User: What surface does the binder cover on this CheW-like domain-containing protein from Ignavibacteriota?

Target: MLENENEIKNAQGLIIYEISKRKFCTDIAKINNILKMKYVELPETYNKSLVSKIIVDDYLYHLINISKLLILNQESLSEKTRLLLYDADGLKFYFLVDQIHHIVIHDTYYKDTEEILEPQLKSKYIKGTINFENSEVIILDLEKIGNEFIPKKPSSNSFHNQNSFPK

Starting minibinder: MEINVNIKKLNKVKKLLKEVKKYMKKNGESSELFEELFKDFFIEYYLGIDPKDVPKYMEKELSKIAKLLIQLLSD

The predicted pose of the binder on its target:
């Protein structure tokens, strides 16, 4: 029984957030910024494309629409809406979350994606789930998402960063 | 060690953030100390742990949590 579940000795920091009324998580080491929507302008193309662009602090970043990617209903913007910067694995892009629920250090317990109860979440962009406070939290594979949709650059740029541009 | 910061219950942490900012302004402390002071105050007053007793394997994660909380809670 325990052999099918990873025994995690290393406590991992996770940010738990909501998109389209489902809870997802990401390693906090991979998130480098959290922004309130009042400090940015969401591009008009956001609802039309999987990838759009957003200006943050005079730099241009890619913005990925996760709810559209996972074929989920998009929620209206609210005061709880946040932008998260994925900044890891040679990738740098923002994505929108409807709210942030927890920042934790937690022993992870993985379930296979075949065990996910909601069929539309059996996606190649989902690594599995964890159980947190008696609810299923979905592990989003932001590295795979970024690699598929954001051009990756091997070096920092005196030219351009891979997912941002100076003014 | 397991840590759970519930974002709906951050009023105490938000007040702590304000008090650290007031302390630094009153005492002329550099902004470079802000993250470290906030981290220590969070560990001591929210988590109830003496900052000196934090296990070494937790130091990186707690520093990251403090930074993200500052970003989340700042107006």
């Amino acid at each position: 029984m325990l052999e099918n579940e990873n025994e995690i000795k290393n406590a991992q920091g996770l940010i738990i957030y909501e998109i389209s009324k489902r809870k997802f998580c990401t390693d906090i080491a991979k998130i480098n910024n959290i922004l309130k929507m009042k400090y940015v302008e969401l591009p008009e193309t956001y609802n039309k494309s999987l990838v759009s662009k957003i200006i943050v602090d005079d730099y241009l970043y890619h913005l990925i629409n996760i709810s559209k990617l996972l074929i989920l209903n998009q929620e209206s913007l609210s005061e709880k809406t946040r932008l998260l910067l994925y900044d890891a694995d040679g990738l740098k892009f923002y994505f929108l979350v409807d709210q942030i629920h927890h920042i934790v250090i937690h022993d992870t317990y993985y379930k296979d994606t075949e065990e996910i109860l909601e069929p539309q979440l059996k996606s190649k962009y989902i690594k599995g789930t964890i159980n947190f406070e008696n609810s299923e939290v979905i592990i989003l594979d932001l590295e795979k998402i970024g690699n598929e949709f954001i051009p990756k650059k091997p070096s920092s740029n005196s030219f351009h960063n891979q997912n941002s541009f100076p003014k | 060690m397991e840590i759970n910061v519930n974002i709906k219950k951050l009023n105490k942490v938000k007040k702590l953030l304000k008090e650290v900012k007031k302390y630094m302004k009153k005492n002329g402390e550099s902004s470079e100390l802000f993250e470290e002071l906030f981290k220590d105050f969070f560990i001591e007053y929210y988590l109830g742990i003496d900052p000196k007793d934090v296990p070494k394997y937790m130091e990186k994660e707690l520093s990251k949590i403090a930074k993200l909380l500052i970003q989340l809670l700042s107006d």

Expert: It covers a surface made mostly of strands. The binder's first strand pairs with the target's His101 to Ile105 stretch, while its third helix lies across target Ile28, Ile34, Ile103 and Ile105. All structures and outcomes here are computed, not measured.

User: With the starting design as the reference, what does I65M do in the third helix?

Expert: Predicted affinity increases greatly, making this the reference. Ile65 touched target Ile28, Ile103 and Ile105; methionine trades Ile28 for Val104, and binder Tyr57 gains a hydrogen bond to target Asp107. The flexible, unbranched side chain probably fits this hydrophobic strand better.

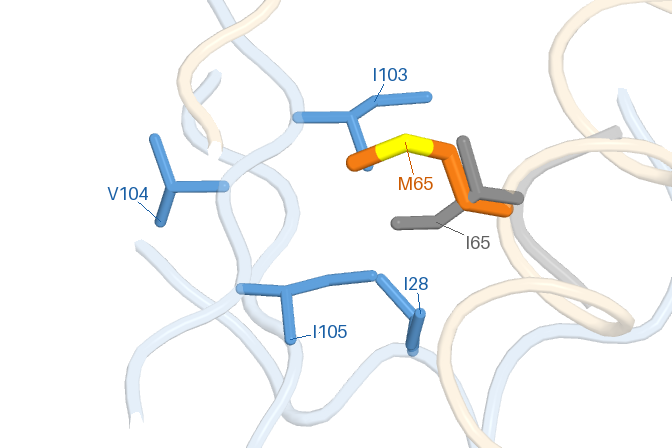
I65M beside target Ile28, Ile103, Val104 and Ile105, with the old side chain gray, the new one orange and the target blue. Throughout, dashed lines are the polar contacts of just the one model drawn; a bond that most other predictions lack is treated as absent in the text.

User: And L62F+K64L+L69F, in the same helix?

Expert: The calculation strongly disfavors it, finding no reliable pose. Binder Leu62 and Leu69 rested against target Ile105 and Ile103, where phenylalanines may be too bulky. Leucine also cannot make Lys64's hydrogen bonds to target Ile31 and Asn32. The causes cannot be separated.

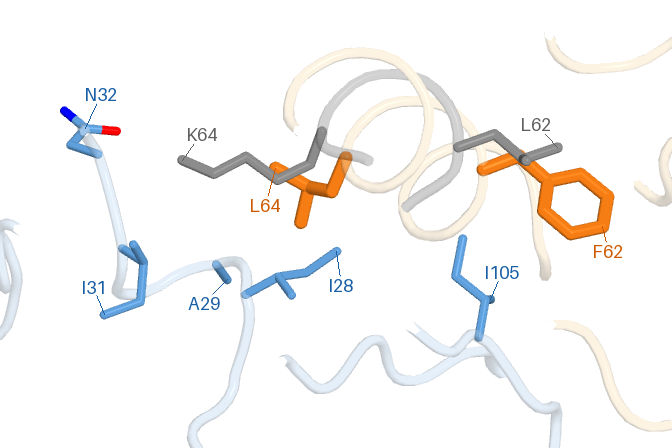
K64L and L62F overlaid on the earlier pose, near target Ile28, Ile31, Asn32 and Ile105.

User: What about N4D+L68E+L72F?

Expert: This is expected to be a much weaker binder, with no dependable placement. Aspartate would put a negative charge by target Glu133, Asn4's hydrogen-bond partner. Glutamate would bring charge among target Ile28, Ile31 and Ile34, and phenylalanine might crowd target Ile34 and Arg82. Any could be responsible.

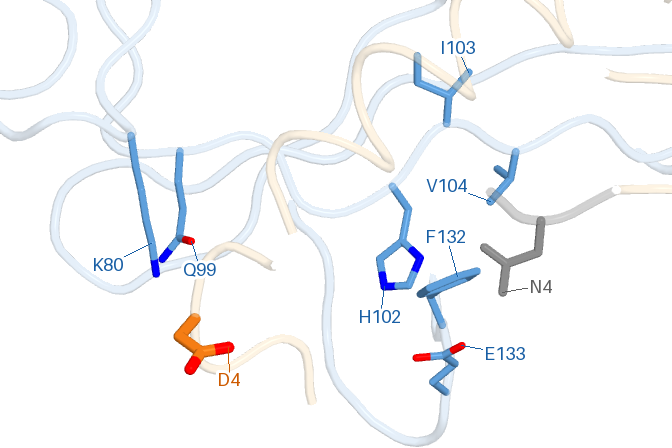
N4D overlaid on the earlier pose, near target His102, Val104, Phe132 and Glu133.

User: How does E61L fare?

Expert: It is expected to reduce affinity. Leucine keeps the third helix's contacts with target Ala11, Gln12 and Ile105, but loses Glu61's hydrogen bond to the target's Gly13 backbone. That loss seems to outweigh removing a negative charge near target Asp27.

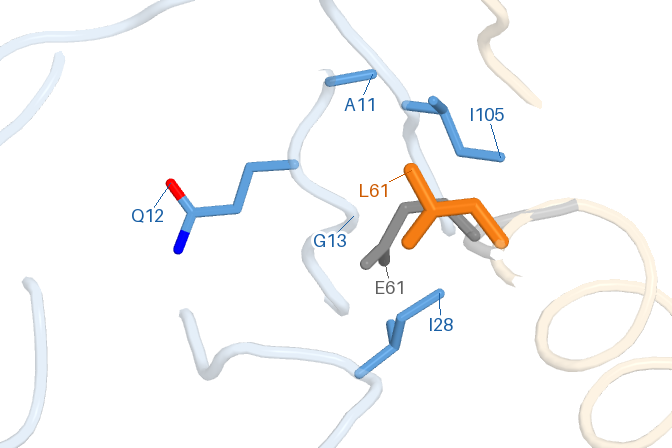
E61L with target Ala11, Gln12, Gly13 and Ile105.

User: And M1T+N4V+M58W?

Expert: Predicted affinity is about unchanged, so the reference stays. Trp58 reaches target His106 and hydrogen-bonds to target Asp107, but Thr1 loses Met1's backbone bonds to that aspartate. Val4 still touches target Val104 and Phe132, without asparagine's bonds to His102 and Glu133. Gains and losses may cancel.

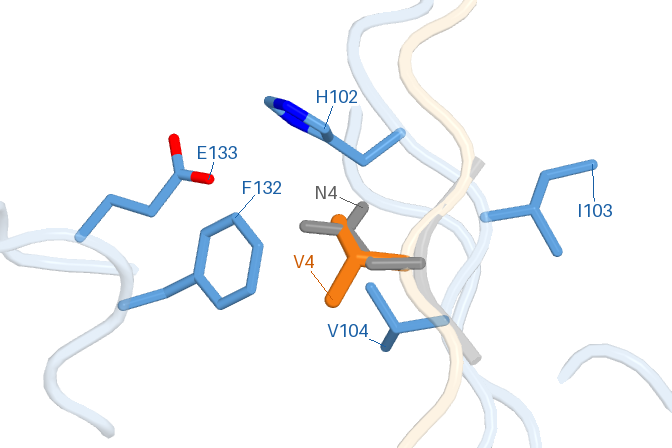
N4V with target His102, Val104, Phe132 and Glu133.

User: What does N4V+M58Y give?

Expert: It outperforms the reference in silico and replaces it. Tyr58 keeps methionine's contacts with target Ala11 and Ile105, adds His106, and hydrogen-bonds to both the backbone and side chain of Asp107. Val4, well suited to a strand, again lies against target Val104 and Phe132. Neither change can be credited alone.

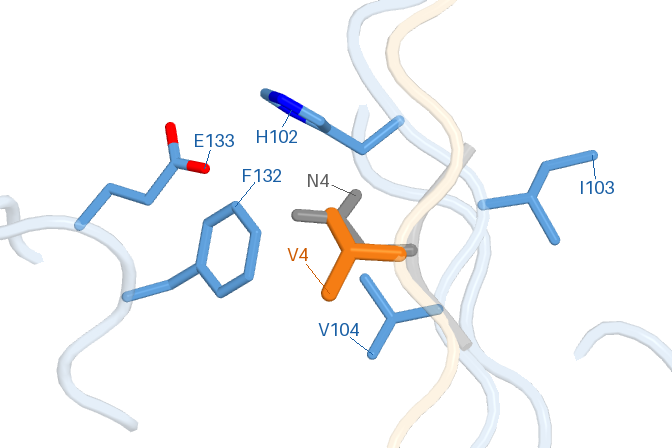
N4V beside target His102, Val104, Phe132 and Glu133.

User: How about M1V+I3Q, at the binder's N-terminus?

Expert: Predicted affinity drops sharply. The pose shifts, and backbone bonds from binder positions 1, 3 and 5 to target Asp107, Ile105 and Ile103 disappear. Gln3 only grazes target Phe132 and Glu133. A polar side chain there may destabilize the strand pairing, though Val1 could contribute.

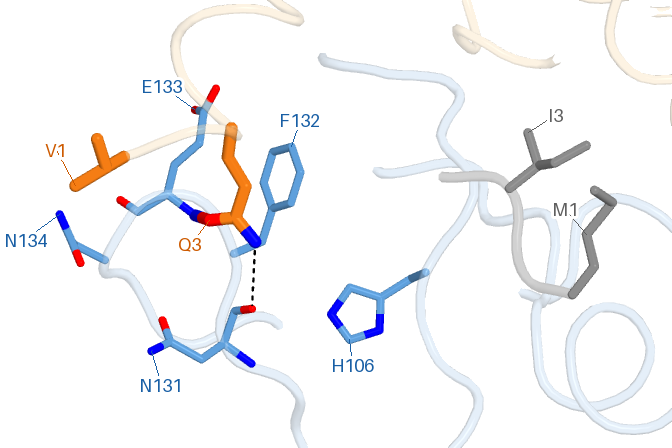
I3Q and M1V near target His106, Phe132 and Glu133, with the old binder overlaid on the new pose.

User: What happens with E44R?

Expert: The calculation is essentially indifferent, and the change is not kept. Neither side chain at this second-helix position makes lasting contact with the target, which probably explains why reversing the charge matters little.

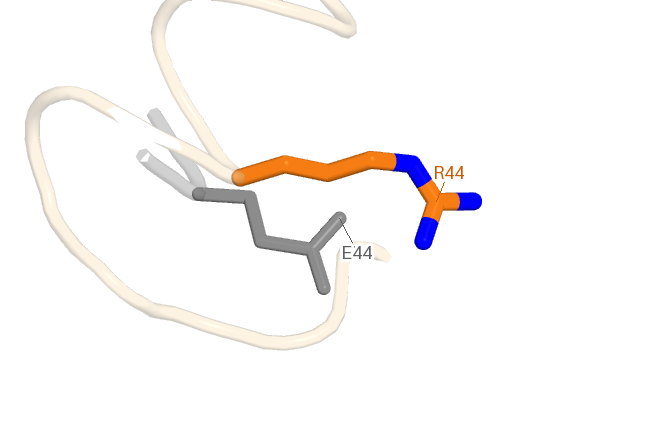
E44R, with no target residue close enough to draw.

User: And I3L?

Expert: Expected affinity holds about level, leaving the reference in place. Leucine preserves isoleucine's backbone hydrogen bond to target Ile105, suggesting that another aliphatic residue serves equally well in this strand.

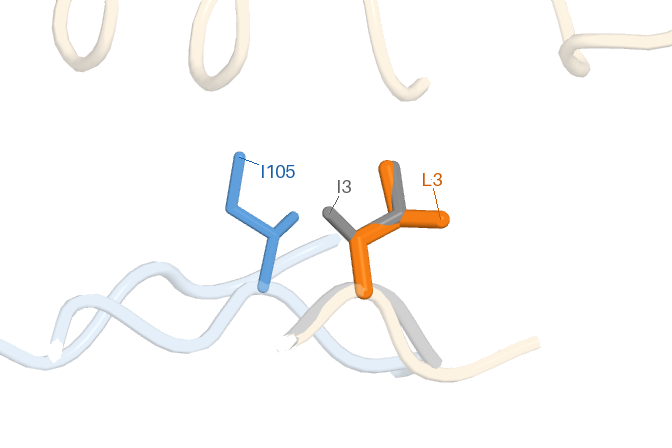
I3L beside target Ile105.

User: What of V5A+K64R+L69E?

Expert: It underperforms badly in silico, without a credible bound arrangement. Binder Val5 paired with target Ile103, and alanine favors strands less. Glutamate puts charge where Leu69 touched that same isoleucine, while arginine may not reproduce Lys64's bonds to target Ile31 and Asn32. No single cause is isolated.

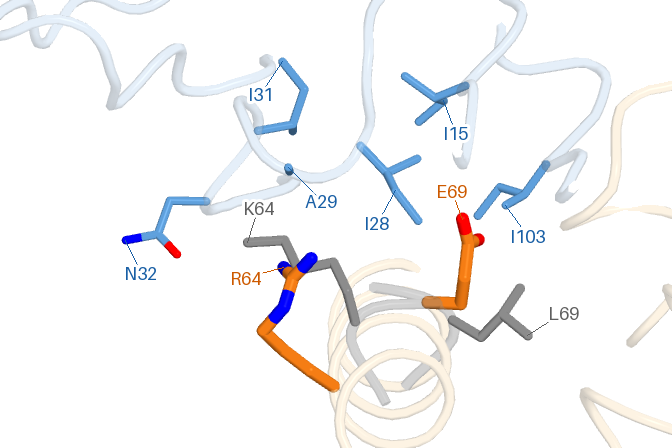
K64R and L69E overlaid on the earlier pose, near target Ile28, Ile31, Asn32 and Ile103.

User: What does I7K do, just past the binder's strand?

Expert: It is expected to reduce affinity greatly. Ile7 nestled against target Ile100 and His101 and shared a backbone bond with the latter; lysine merely brushes His102. Binder Met1 also loses its backbone pairing with target Asp107, so a hydrophobic anchor at position 7 may steady the whole strand.

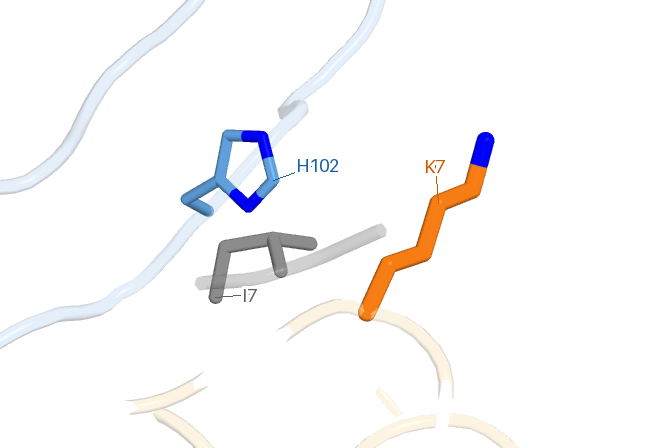
I7K near target His102, with the old binder overlaid on the new pose.

User: And E2K+I7D?

Expert: This pair is heavily disfavored by the calculation, which settles on no trustworthy pose. Binder Glu2 hardly touched the target, so the likelier cause is again a charge replacing Ile7 beside target Ile100.

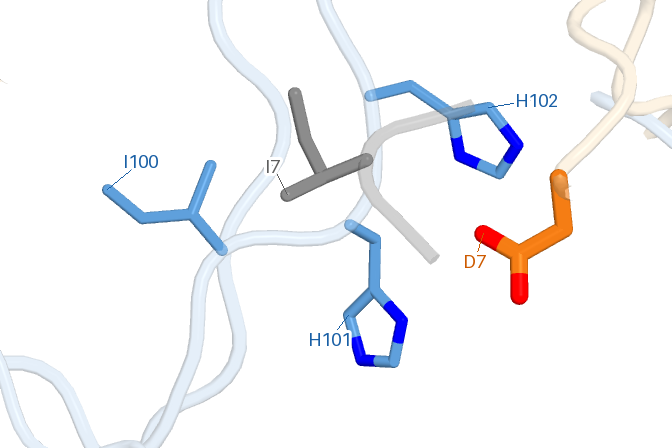
I7D overlaid on the earlier pose, near target Ile100, His101 and His102.

User: How does I3V+Y58V compare?

Expert: It performs about the same in silico and is not adopted. Val3 keeps the backbone bond to target Ile105 and adds contact with it. Val58 touches only target Ala11, losing tyrosine's bonds to Asp107. Either those bonds are dispensable or Val3 compensates.

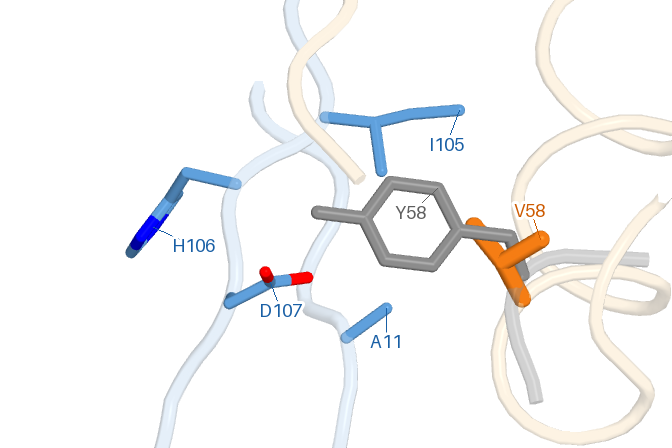
Y58V with target Ala11, Ile105, His106 and Asp107.

User: What about L10A+E61N+Q71Y?

Expert: The combination is expected to enhance affinity and becomes the reference. Asn61 hydrogen-bonds to the backbone of target Ala11 as well as Gly13, without glutamate's charge near Asp27. Tyr71 lies against target Asn33 and Ile34, giving up glutamine's bond to the Ile34 backbone. Binder position 10 has no stable target contact either way. Asn61's polar fit is a plausible contributor, given leucine's result, but is not isolated.

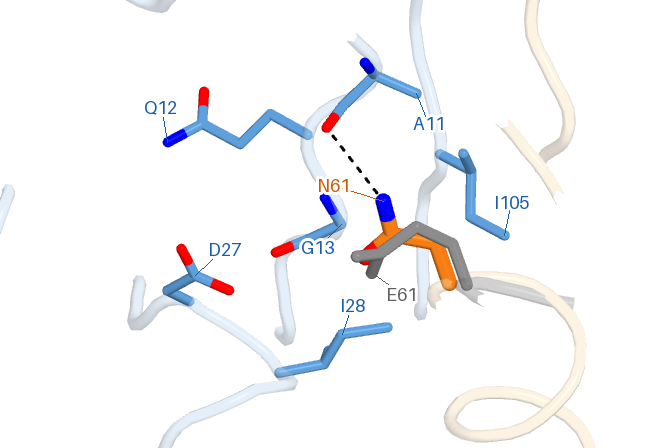
E61N with target Ala11, Gly13, Asp27 and Ile105.

User: And Y58W+L72K?

Expert: Predicted affinity falls steeply, and no convincing pose emerges. Tryptophan replaces the tyrosine bonded to target Asp107, but was tolerated in an earlier combination. Suspicion therefore falls on lysine, which replaces Leu72's contacts with target Ile34, Ile100 and Arg82 and would bring a positive charge near that arginine.

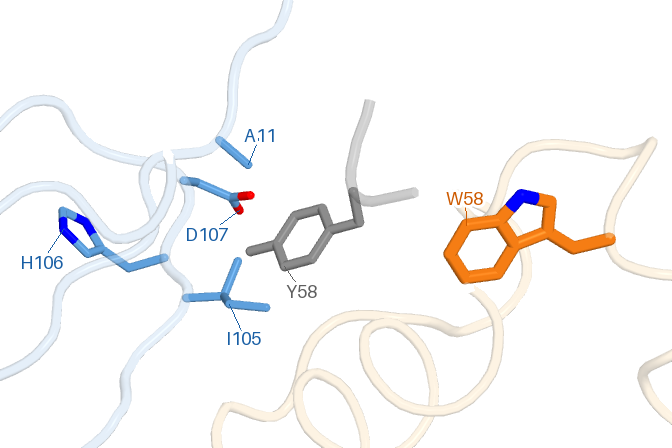
Y58W overlaid on the earlier pose, near target Ala11, Ile105, His106 and Asp107.

User: What does E2K+I3V+N11D do?

Expert: Predicted affinity barely moves, so the reference stands. Val3 again preserves the pairing with target Ile105, binder position 2 remains peripheral, and binder position 11 stays off the interface. Tolerating Lys2 here supports blaming I7D earlier.

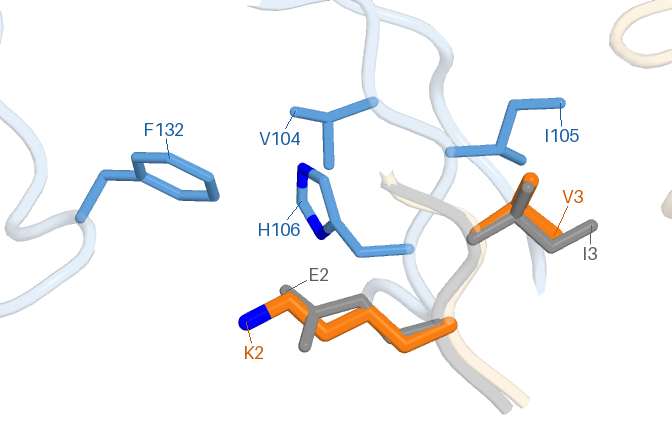
I3V and E2K with target Val104, Ile105, His106 and Phe132.

User: Which design comes out best overall?

Expert: The one carrying N4V+L10A+M58Y+E61N+I65M+Q71Y. It is expected to be a much stronger binder than the start, and its interface is confidently modelled.

Final sequence: MEIVVNIKKANKVKKLLKEVKKYMKKNGESSELFEELFKDFFIEYYLGIDPKDVPKYYEKNLSKMAKLLIYLLSD

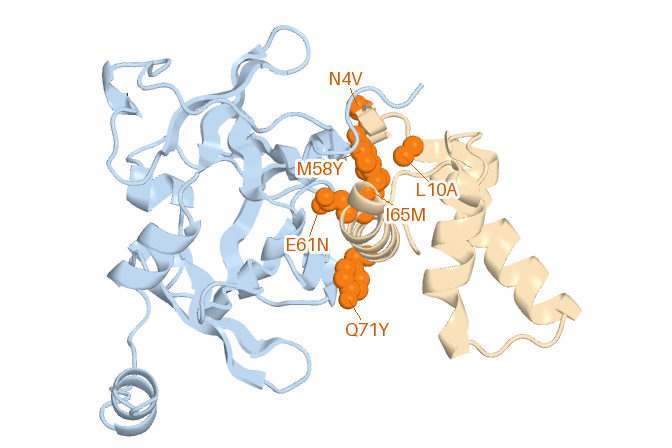
The final complex, with the target pale blue, the binder pale orange and side chains that differ from the start as orange spheres.

User: What does this target want from a binder?

Expert: The predictions favor a strand paired with target His101, Ile103 and Ile105, with an aliphatic residue at binder position 3, valines at 4 and 5, and isoleucine at 7 against target Ile100.

Along the helix, they favor methionine at 65 over target Ile103 and Ile105, and a polar side chain at 61 that can bond to the target's Gly13 backbone. Tyrosines at 58 and 71 appear in favored combinations, though 58 tolerates alternatives. Leucines at 62, 68, 69 and 72 and lysine at 64 seem worth keeping, although they were only changed in groups.

The calculations argue against charge at binder position 7 and leucine at 61 and, less directly, against glutamine at 3 and charged or aromatic replacements for those helix leucines.